The target is an SseB protein N-terminal domain-containing protein from Betaproteobacteria, possibly one domain of a longer chain.

Target sequence: MMENEVFIPKNELEKKLLAAWEGSLSGDEFMHELMVSEVFMPIEDDEVMPGVQRSAHAQPLVLEAEDGVKVLAVFTSPDRAKPFLKDYPQYGGGLLTEFKWVLEKMGAGHGVALNPGCEVGFDMEPEMLSQLS

Starting nanobody, numbered sequentially along the chain: QVQLVESGGGLVQAGGTLKLSCAASGSISSFYFMAWYRQAPGKQRELVASIRIIGIITYADSVKGRFTISKDNAENTLYLRMNSLKPEDTAVYYCKAVEFGDGPFQQYWGQGTQVTVSS

Computed backbone of the complex, before any changes:
């Protein structure tokens, strides 16, 4: 038995992600589009007092894979993150930022999961990301 | 083409435990996404648990803390351990896999295995 679940894209990045899943866009082509796209990156809530600037030390949501690899969580939109963040209440907000900036600020040895918790997503291992620099 | 065959379903009393298996006819190490779905009579099919190739696991709220998804790459098998079963868990359980190949992603579904939880 086979059933095609419908991923209804809500923005341009999601249209390209679906195109990659359906085969009208290669994984390499999707990577290129992602590099020039905005993603939503959840940021840990700051308990610092009101009025204190905290942007220099933003704490993104980092997950741990079974093999111990640290994985940065990013999403194609805040709406895609909302169900996942139910398990991470300290991540009440985030940044809409260019994906290439995320890579520039990310530490070596991290992977990236786009849309963790969704069927339609895109995983990038650390060695794949190191080749993009 | 990869075939997926589920097993381990059956009739169990509420509070009981079952372990479902999904045996693949080929290597699962390259599967981008593997998951268990279920469909109860009169309801739409719903995601129960999933594991992505990078190792991130997700559960439906209704099964968190009771169900555990895992895979064994050496045995090419996906598992779902179900503890503290409830009548509401009664459904046909399906295995799904998504393979990232040379071209488009390939999707595979199993035939399903029935789980019935009596009160």
């Amino acid at each position: 038995m086979m059933e095609n679940e419908v991923f209804i894209p809500k923005n341009e990045l999601e249209k390209k992600l679906l195109a990659a899943w359906e085969g009208s866009l290669s994984g390499d082509e999707f990577m290129h589009e992602l590099m020039v796209s905005e993603v939503f990156m959840p940021i840990e809530d700051d308990e610092v007092m009101p009025g204190v600037q905290r942007s220099a030390h933003a704490q993104p949501l980092v997950l741990e894979a079974e093999d111990g690899v640290k994985v940065l969580a990013v999403f194609t939109s805040p709406d895609r993150a909302k169900p996942f963040l139910k398990d991470y209440p300290q991540y009440g907000g985030g940044l809409l930022t260019e994906f290439k900036w995320v890579l520039e600020k990310m530490g070596a040895g991290h992977g990236v999961a786009l849309n963790p918790g969704c069927e339609v997503g895109f995983d990038m291992e650390p060695e794949m990301l190191s080749q993009l620099s | 083409q990869v075939q997926l065959v589920e097993s381990g379903g059956g009739l169990v009393q509420a509070g009981g435990t079952l372990k479902l298996s999904c045996a693949a006819s080929g290597s699962i190490s390259s599967f981008y996404f593997m998951a268990w779905y279920r469909q109860a009579p009169g309801k739409q099919r719903e995601l129960v648990a999933s594991i992505r190739i990078i190792g991130i696991i997700t559960y439906a709220d209704s099964v968190k803390g009771r169900f555990t998804i895992s895979k064994d790459n050496a045995e090419n098998t996906l598992y779902l351990r179900m503890n503290s079963l409830k009548p509401e868990d009664t459904a046909v359980y399906y295995c799904k896999a998504v393979e990232f190949g040379d071209g488009p992603f390939q999707q595979y579904w199993g035939q399903g295995t029935q789980v019935t939880v009596s009160s």

All structures and binding effects described here are model predictions, and none is an experimental finding.

## Candidate 1: CDR2 and CDR3

R52D + I53N + F105M is far inferior to the starting design by the score. In the starting design, binder R52 forms a salt bridge with target D123 and hydrogen-bonds to the target backbone at L114, N115 and C118. Binder I53 rests against D123, and binder F105 against target W21. The candidate cannot be docked reliably. Placing a negative charge beside D123 is a plausible cause, although the other two mutations may contribute.

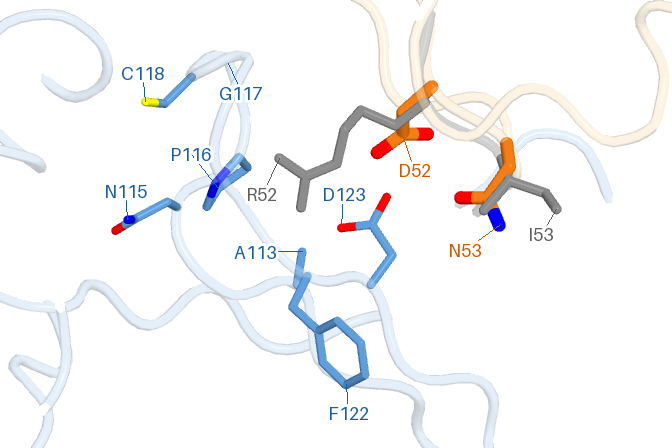
R52D + I53N near target N115, C118 and D123, with old side chains gray, new ones orange and target residues blue. Here and below, any dashes link polar atoms that lie close in one sampled model; the description keeps to bonds found in a majority of the models.

## Candidate 2: All three CDRs

Y32M + I54S + F100Y is predicted to be advantageous and becomes the baseline. In CDR3, F100 only grazed target G27, whereas Y100 packs against target F122 and hydrogen-bonds to the backbone of target D123. In CDR2, S54 keeps the contacts with target V71 and D123 and offers a hydroxyl suited to the aspartate. In CDR1, M32 gives up tyrosine's packing and hydrogen bonds around target W21 and G121 to D123. Binder F33 and Q107 gain contacts with W21. The gains apparently outweigh the loss, but no single mutation can be credited.

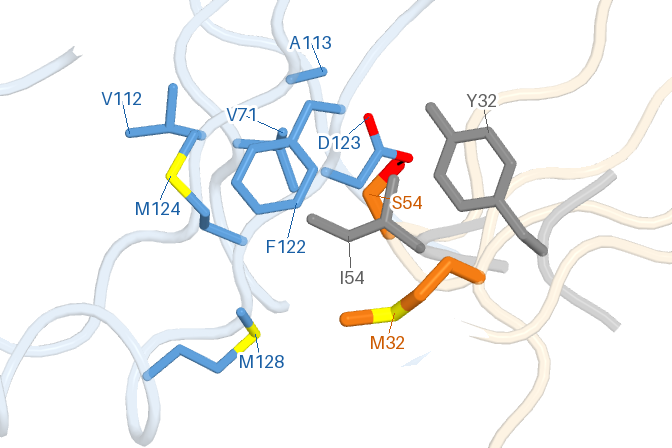
I54S + Y32M near target V71, F122 and D123.

## Candidate 3: Positions 52, 53 and 105

R52A + I53V + F105Y is predicted to be severely damaging, and no dependable binding arrangement emerges. Alanine cannot supply the salt bridge and hydrogen bonds of binder R52. Valine shortens a side chain that lay against target D123 and E125, and tyrosine adds a hydroxyl to a ring packed among target A20, W21 and F122. Any of these could matter.

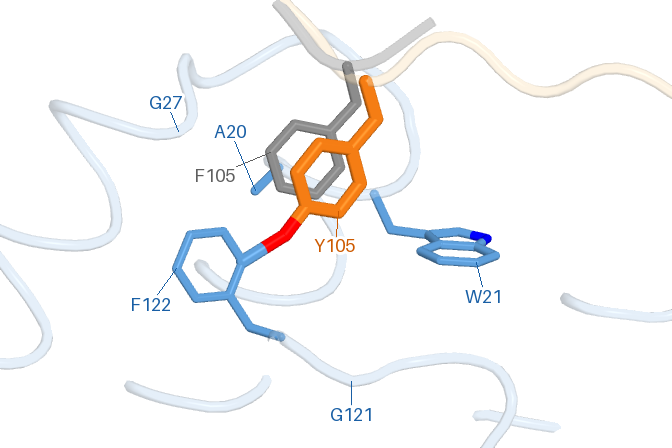
F105Y near target A20, W21 and F122.

## Candidate 4: Positions 33 and 52

F33V + R52T is inferior to the baseline by the score. Binder T52 still hydrogen-bonds to target D123, but it has neither arginine's charge nor its reach to the backbone of the target loop. Binder V33 touches target F122, where phenylalanine touched W21. The nanobody shifts, and its framework Y37 loses a hydrogen bond to target E119. Shortening both side chains probably leaves this part of the interface poorly anchored.

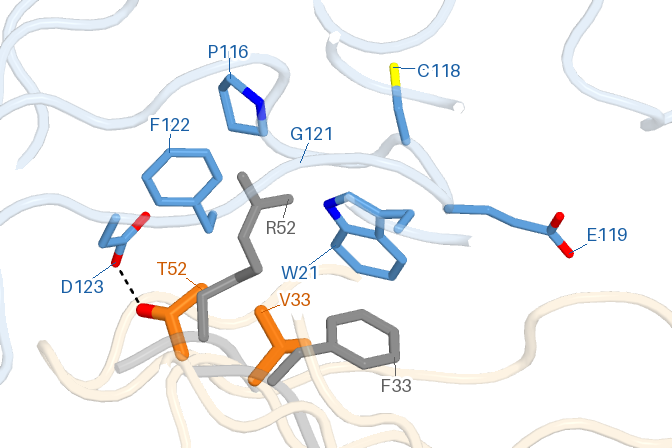
R52T + F33V near target W21, C118, F122 and D123.

## Candidate 5: Neighbours in CDR3

G103S + P104N is predicted to be damaging. Binder S103 keeps glycine's backbone hydrogen bond with target G27 and adds bonds to target D28. However, binder P104 packed against target G23, while N104 merely brushes target L25 to G27. Proline restricts the backbone, so losing it may cost loop shape as well as packing. Extra hydrogen bonds do not guarantee a better design.

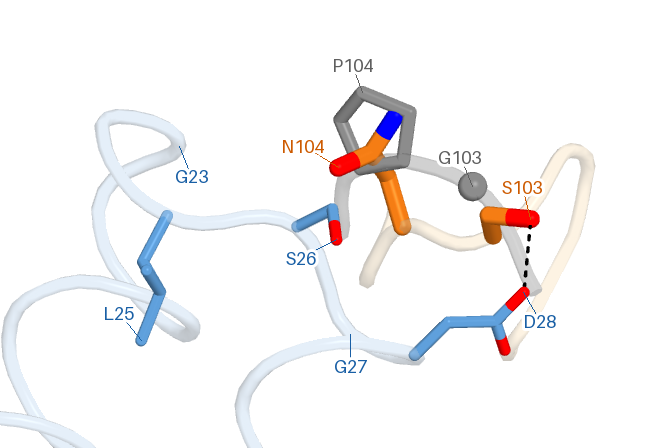
G103S + P104N beside target G23 and L25 to D28.

## Candidate 6: Positions 52 and 102

By the score, R52Y + D102N is far inferior, and the model finds no convincing placement. Neutralizing binder D102 should relieve repulsion from nearby target D28. Tyrosine at binder position 52, though, cannot form a salt bridge with target D123 or match arginine's several hydrogen-bond donors. That seems the likelier source of the loss.

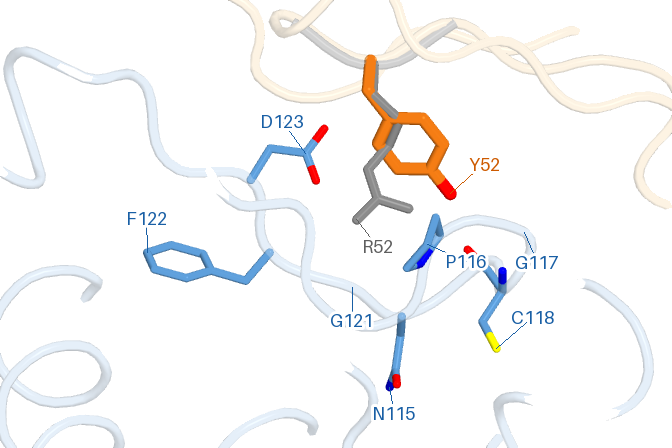
R52Y, laid onto the earlier design's pose, near target N115, C118 and D123.

## Candidate 7: Two CDR2 positions

R52Y + S54D is predicted to be severely damaging, again leaving the complex unresolved. Binder S54 hydrogen-bonded to target D123, so this pair both removes that aspartate's positive partner and puts another acid beside it. Every candidate lacking binder R52 has fallen behind, which suggests that the arginine is an anchor, although it is never mutated alone.

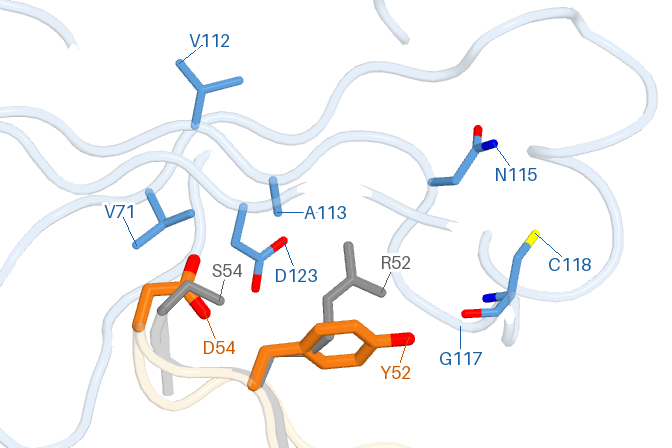
R52Y + S54D, laid onto the earlier design's pose, near target V71, C118 and D123.

## Candidate 8: Position 53

I53L is superior by the score and is carried forward. Like isoleucine, this CDR2 leucine packs against target D123 and E125, and its backbone now hydrogen-bonds to D123. Leucine branches farther from the main chain, which may let the loop settle more comfortably. Binder Y100 also gains packing with target G27 and a hydrogen bond to target D28, while binder Y37 loses packing with target E119.

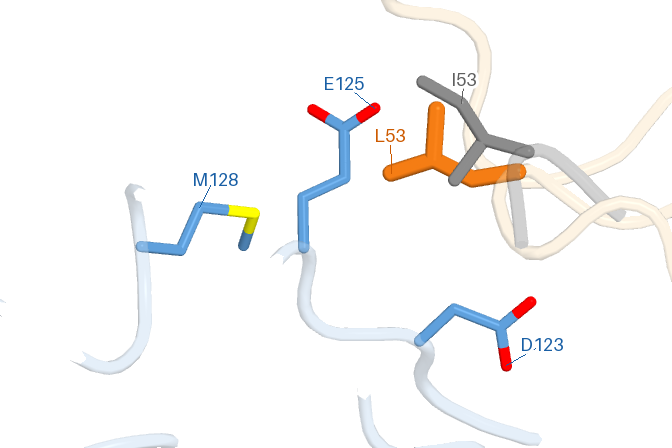
I53L near target D123, E125 and M128.

## Candidate 9: Position 103

G103N is predicted to be damaging relative to the new baseline. In this comparison, both glycine and asparagine at this CDR3 position make only glancing contact with target S26 and G27. The contacts do not explain the decline.

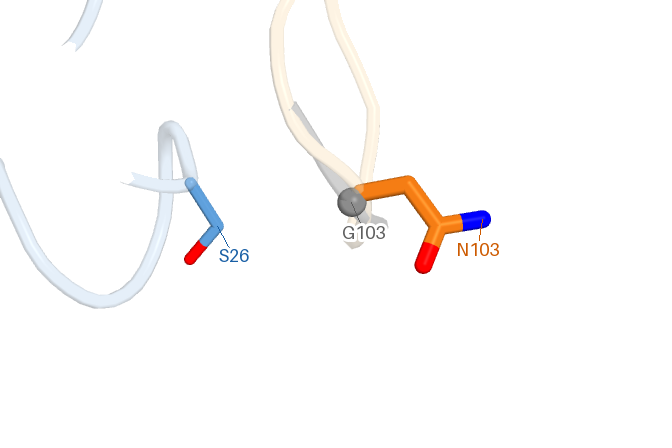
G103N beside target S26.

## Candidate 10: Position 33

F33S is inferior by the score. The CDR1 phenylalanine packed against target W21, whereas serine makes no lasting contact. Binder M32 and Y100 also lose their packing against target D123 and F122, respectively, though binder R52 picks up contacts with F122. This single mutation suggests that the large ring both covers the tryptophan and supports neighbouring contacts.

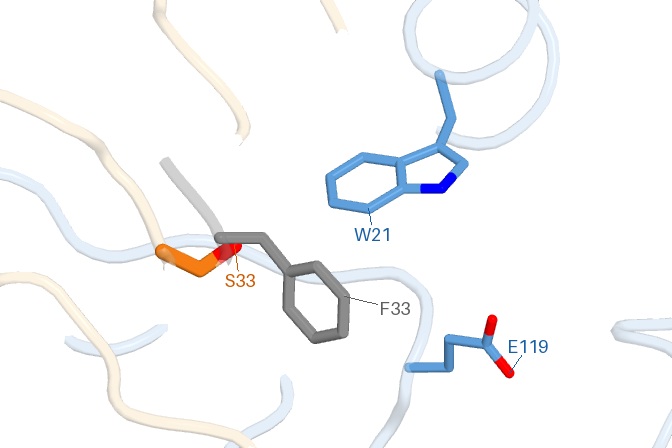
F33S near target W21 and E119.

## Candidate 11: CDR1 and CDR2

F33I + L53K + I56S is predicted to be damaging. Binder I33 still reaches target W21, and binder K53 gains a salt bridge with target E125 while losing packing against target D123. Binder I56 lay against target L63 and P116, but serine only skims P116 and G117. The nanobody moves, and its M32 and Y100 lose the same contacts as with F33S. The new charge pair apparently cannot make up for the lost packing.

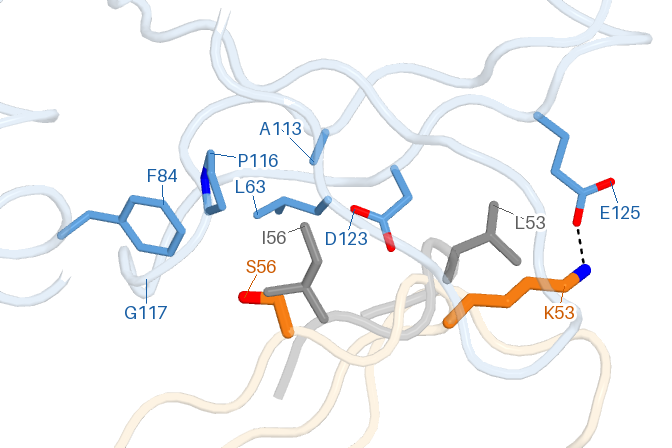
L53K + I56S near target L63, P116, D123 and E125.

## Candidate 12: Position 107

Q107I is far inferior by the score. The CDR3 glutamine hydrogen-bonded to the backbone of target W21. Isoleucine has no polar side-chain group and hardly contacts that residue. Although tryptophan is hydrophobic, its backbone is polar, and this position appears to need a hydrogen-bonding partner for it.

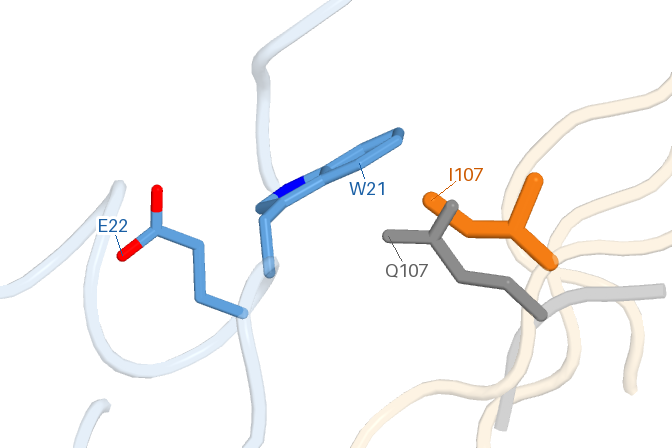
Q107I near target W21 and E22.

## Candidate 13: Positions 53 and 100

L53H + Y100H is predicted to be damaging. Binder H53 hydrogen-bonds to target E125 but gives up both of leucine's interactions with target D123. Binder Y100 spanned target G27, F122 and M128 and hydrogen-bonded to target D28, while the smaller histidine keeps only M128. Either loss could account for the result.

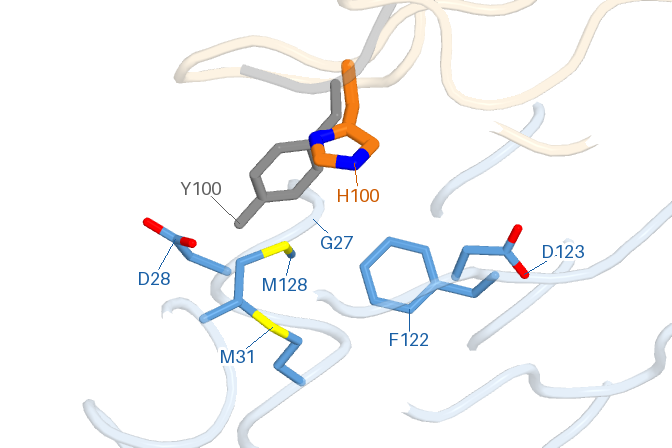
Y100H near target G27, D28, F122 and M128.

## Candidate 14: Positions 32 and 107

M32Q + Q107H is superior by the score and becomes the baseline. Binder Q32 preserves methionine's packing against target F122 and D123, and adds a hydrogen bond to the D123 backbone. Binder H107 preserves the bond to the backbone of target W21 and also packs against that residue. Each keeps an interaction and adds another, which plausibly outweighs the lost contact between binder S54 and target V71. Their separate contributions are unknown.

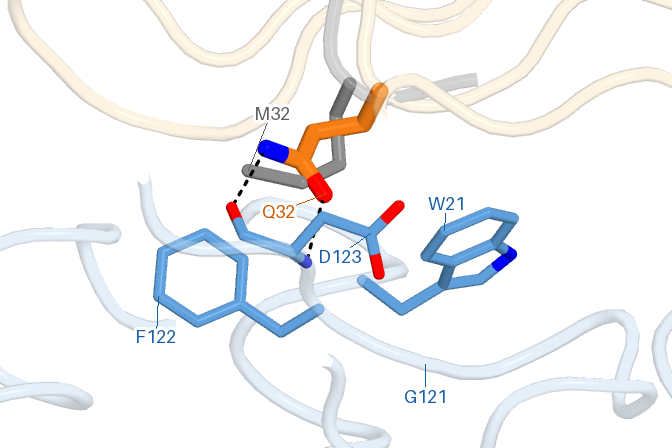
M32Q near target W21, F122 and D123.

## Candidate 15: Positions 56 and 103

I56T + G103D is predicted to be advantageous and is kept. In CDR2, T56 retains target P116 but lets go of target L63 and F84. In CDR3, glycine made a backbone hydrogen bond with target G27, while D103 packs against target S26 and G27 and bonds to the backbone of G27 and D28. A carboxylate can accept bonds from backbone NH groups near the start of a helix, which might explain why aspartate fits where asparagine did not.

Other contacts change too. Binder R52 trades its bonds to the backbone of target L114 and N115 for one to E119, binder Y100 loses a bond to target D28, and framework K71 and N73 engage target E66. The gain cannot be assigned to either mutation alone.

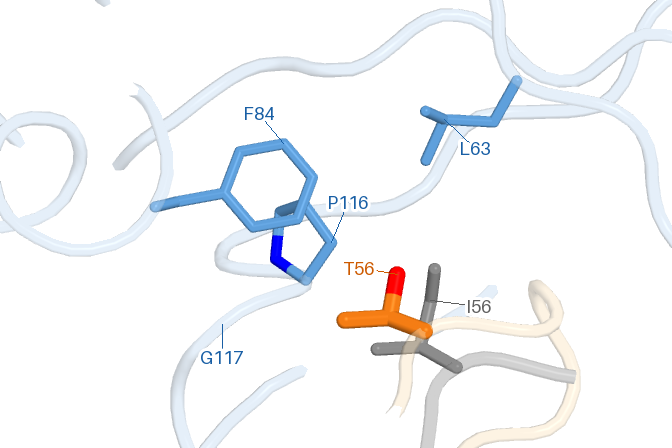
I56T near target L63, F84 and P116.

## What the predictions favor

Candidate 15 is the best design overall, far superior to the start by the score and with a confidently predicted interface. It carries Y32Q + I53L + I54S + I56T + F100Y + G103D + Q107H.

Final sequence: QVQLVESGGGLVQAGGTLKLSCAASGSISSFQFMAWYRQAPGKQRELVASIRLSGTITYADSVKGRFTISKDNAENTLYLRMNSLKPEDTAVYYCKAVEYGDDPFQHYWGQGTQVTVSS

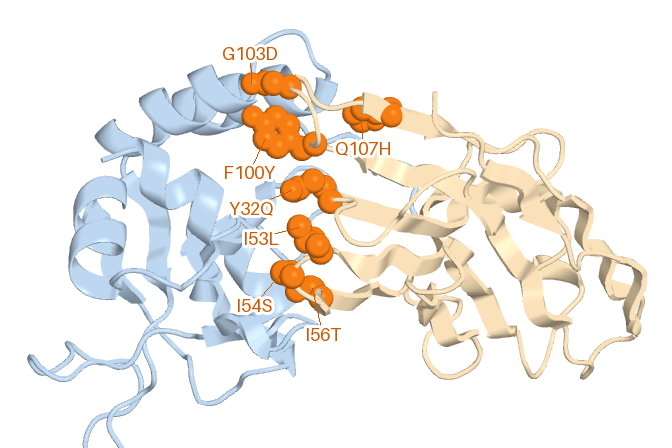
The final complex, with the target pale blue, the binder pale orange and side chains that differ from the start as orange spheres.

Around target D123, the predictions favor arginine at binder position 52, supplying a salt bridge and bonds to the adjacent target loop. Leucine at 53, serine at 54 and glutamine at 32 add packing and hydrogen bonds. Binder Y37 and K96 pair with target E119 nearby.

Around target W21 and F122, the favored design keeps large aromatic side chains at binder positions 33, 100 and 105, with a polar residue such as histidine at 107 to bond to the W21 backbone. Along target G23 to D28, it uses proline at 104 and aspartate at 103, the latter tested only alongside threonine at 56.

The predictions argue against replacing binder R52, shrinking F33, making position 107 purely hydrophobic or putting asparagine at 103. With less certainty, they also discourage placing acids beside target D123 and trading established packing for a new polar contact with target E125.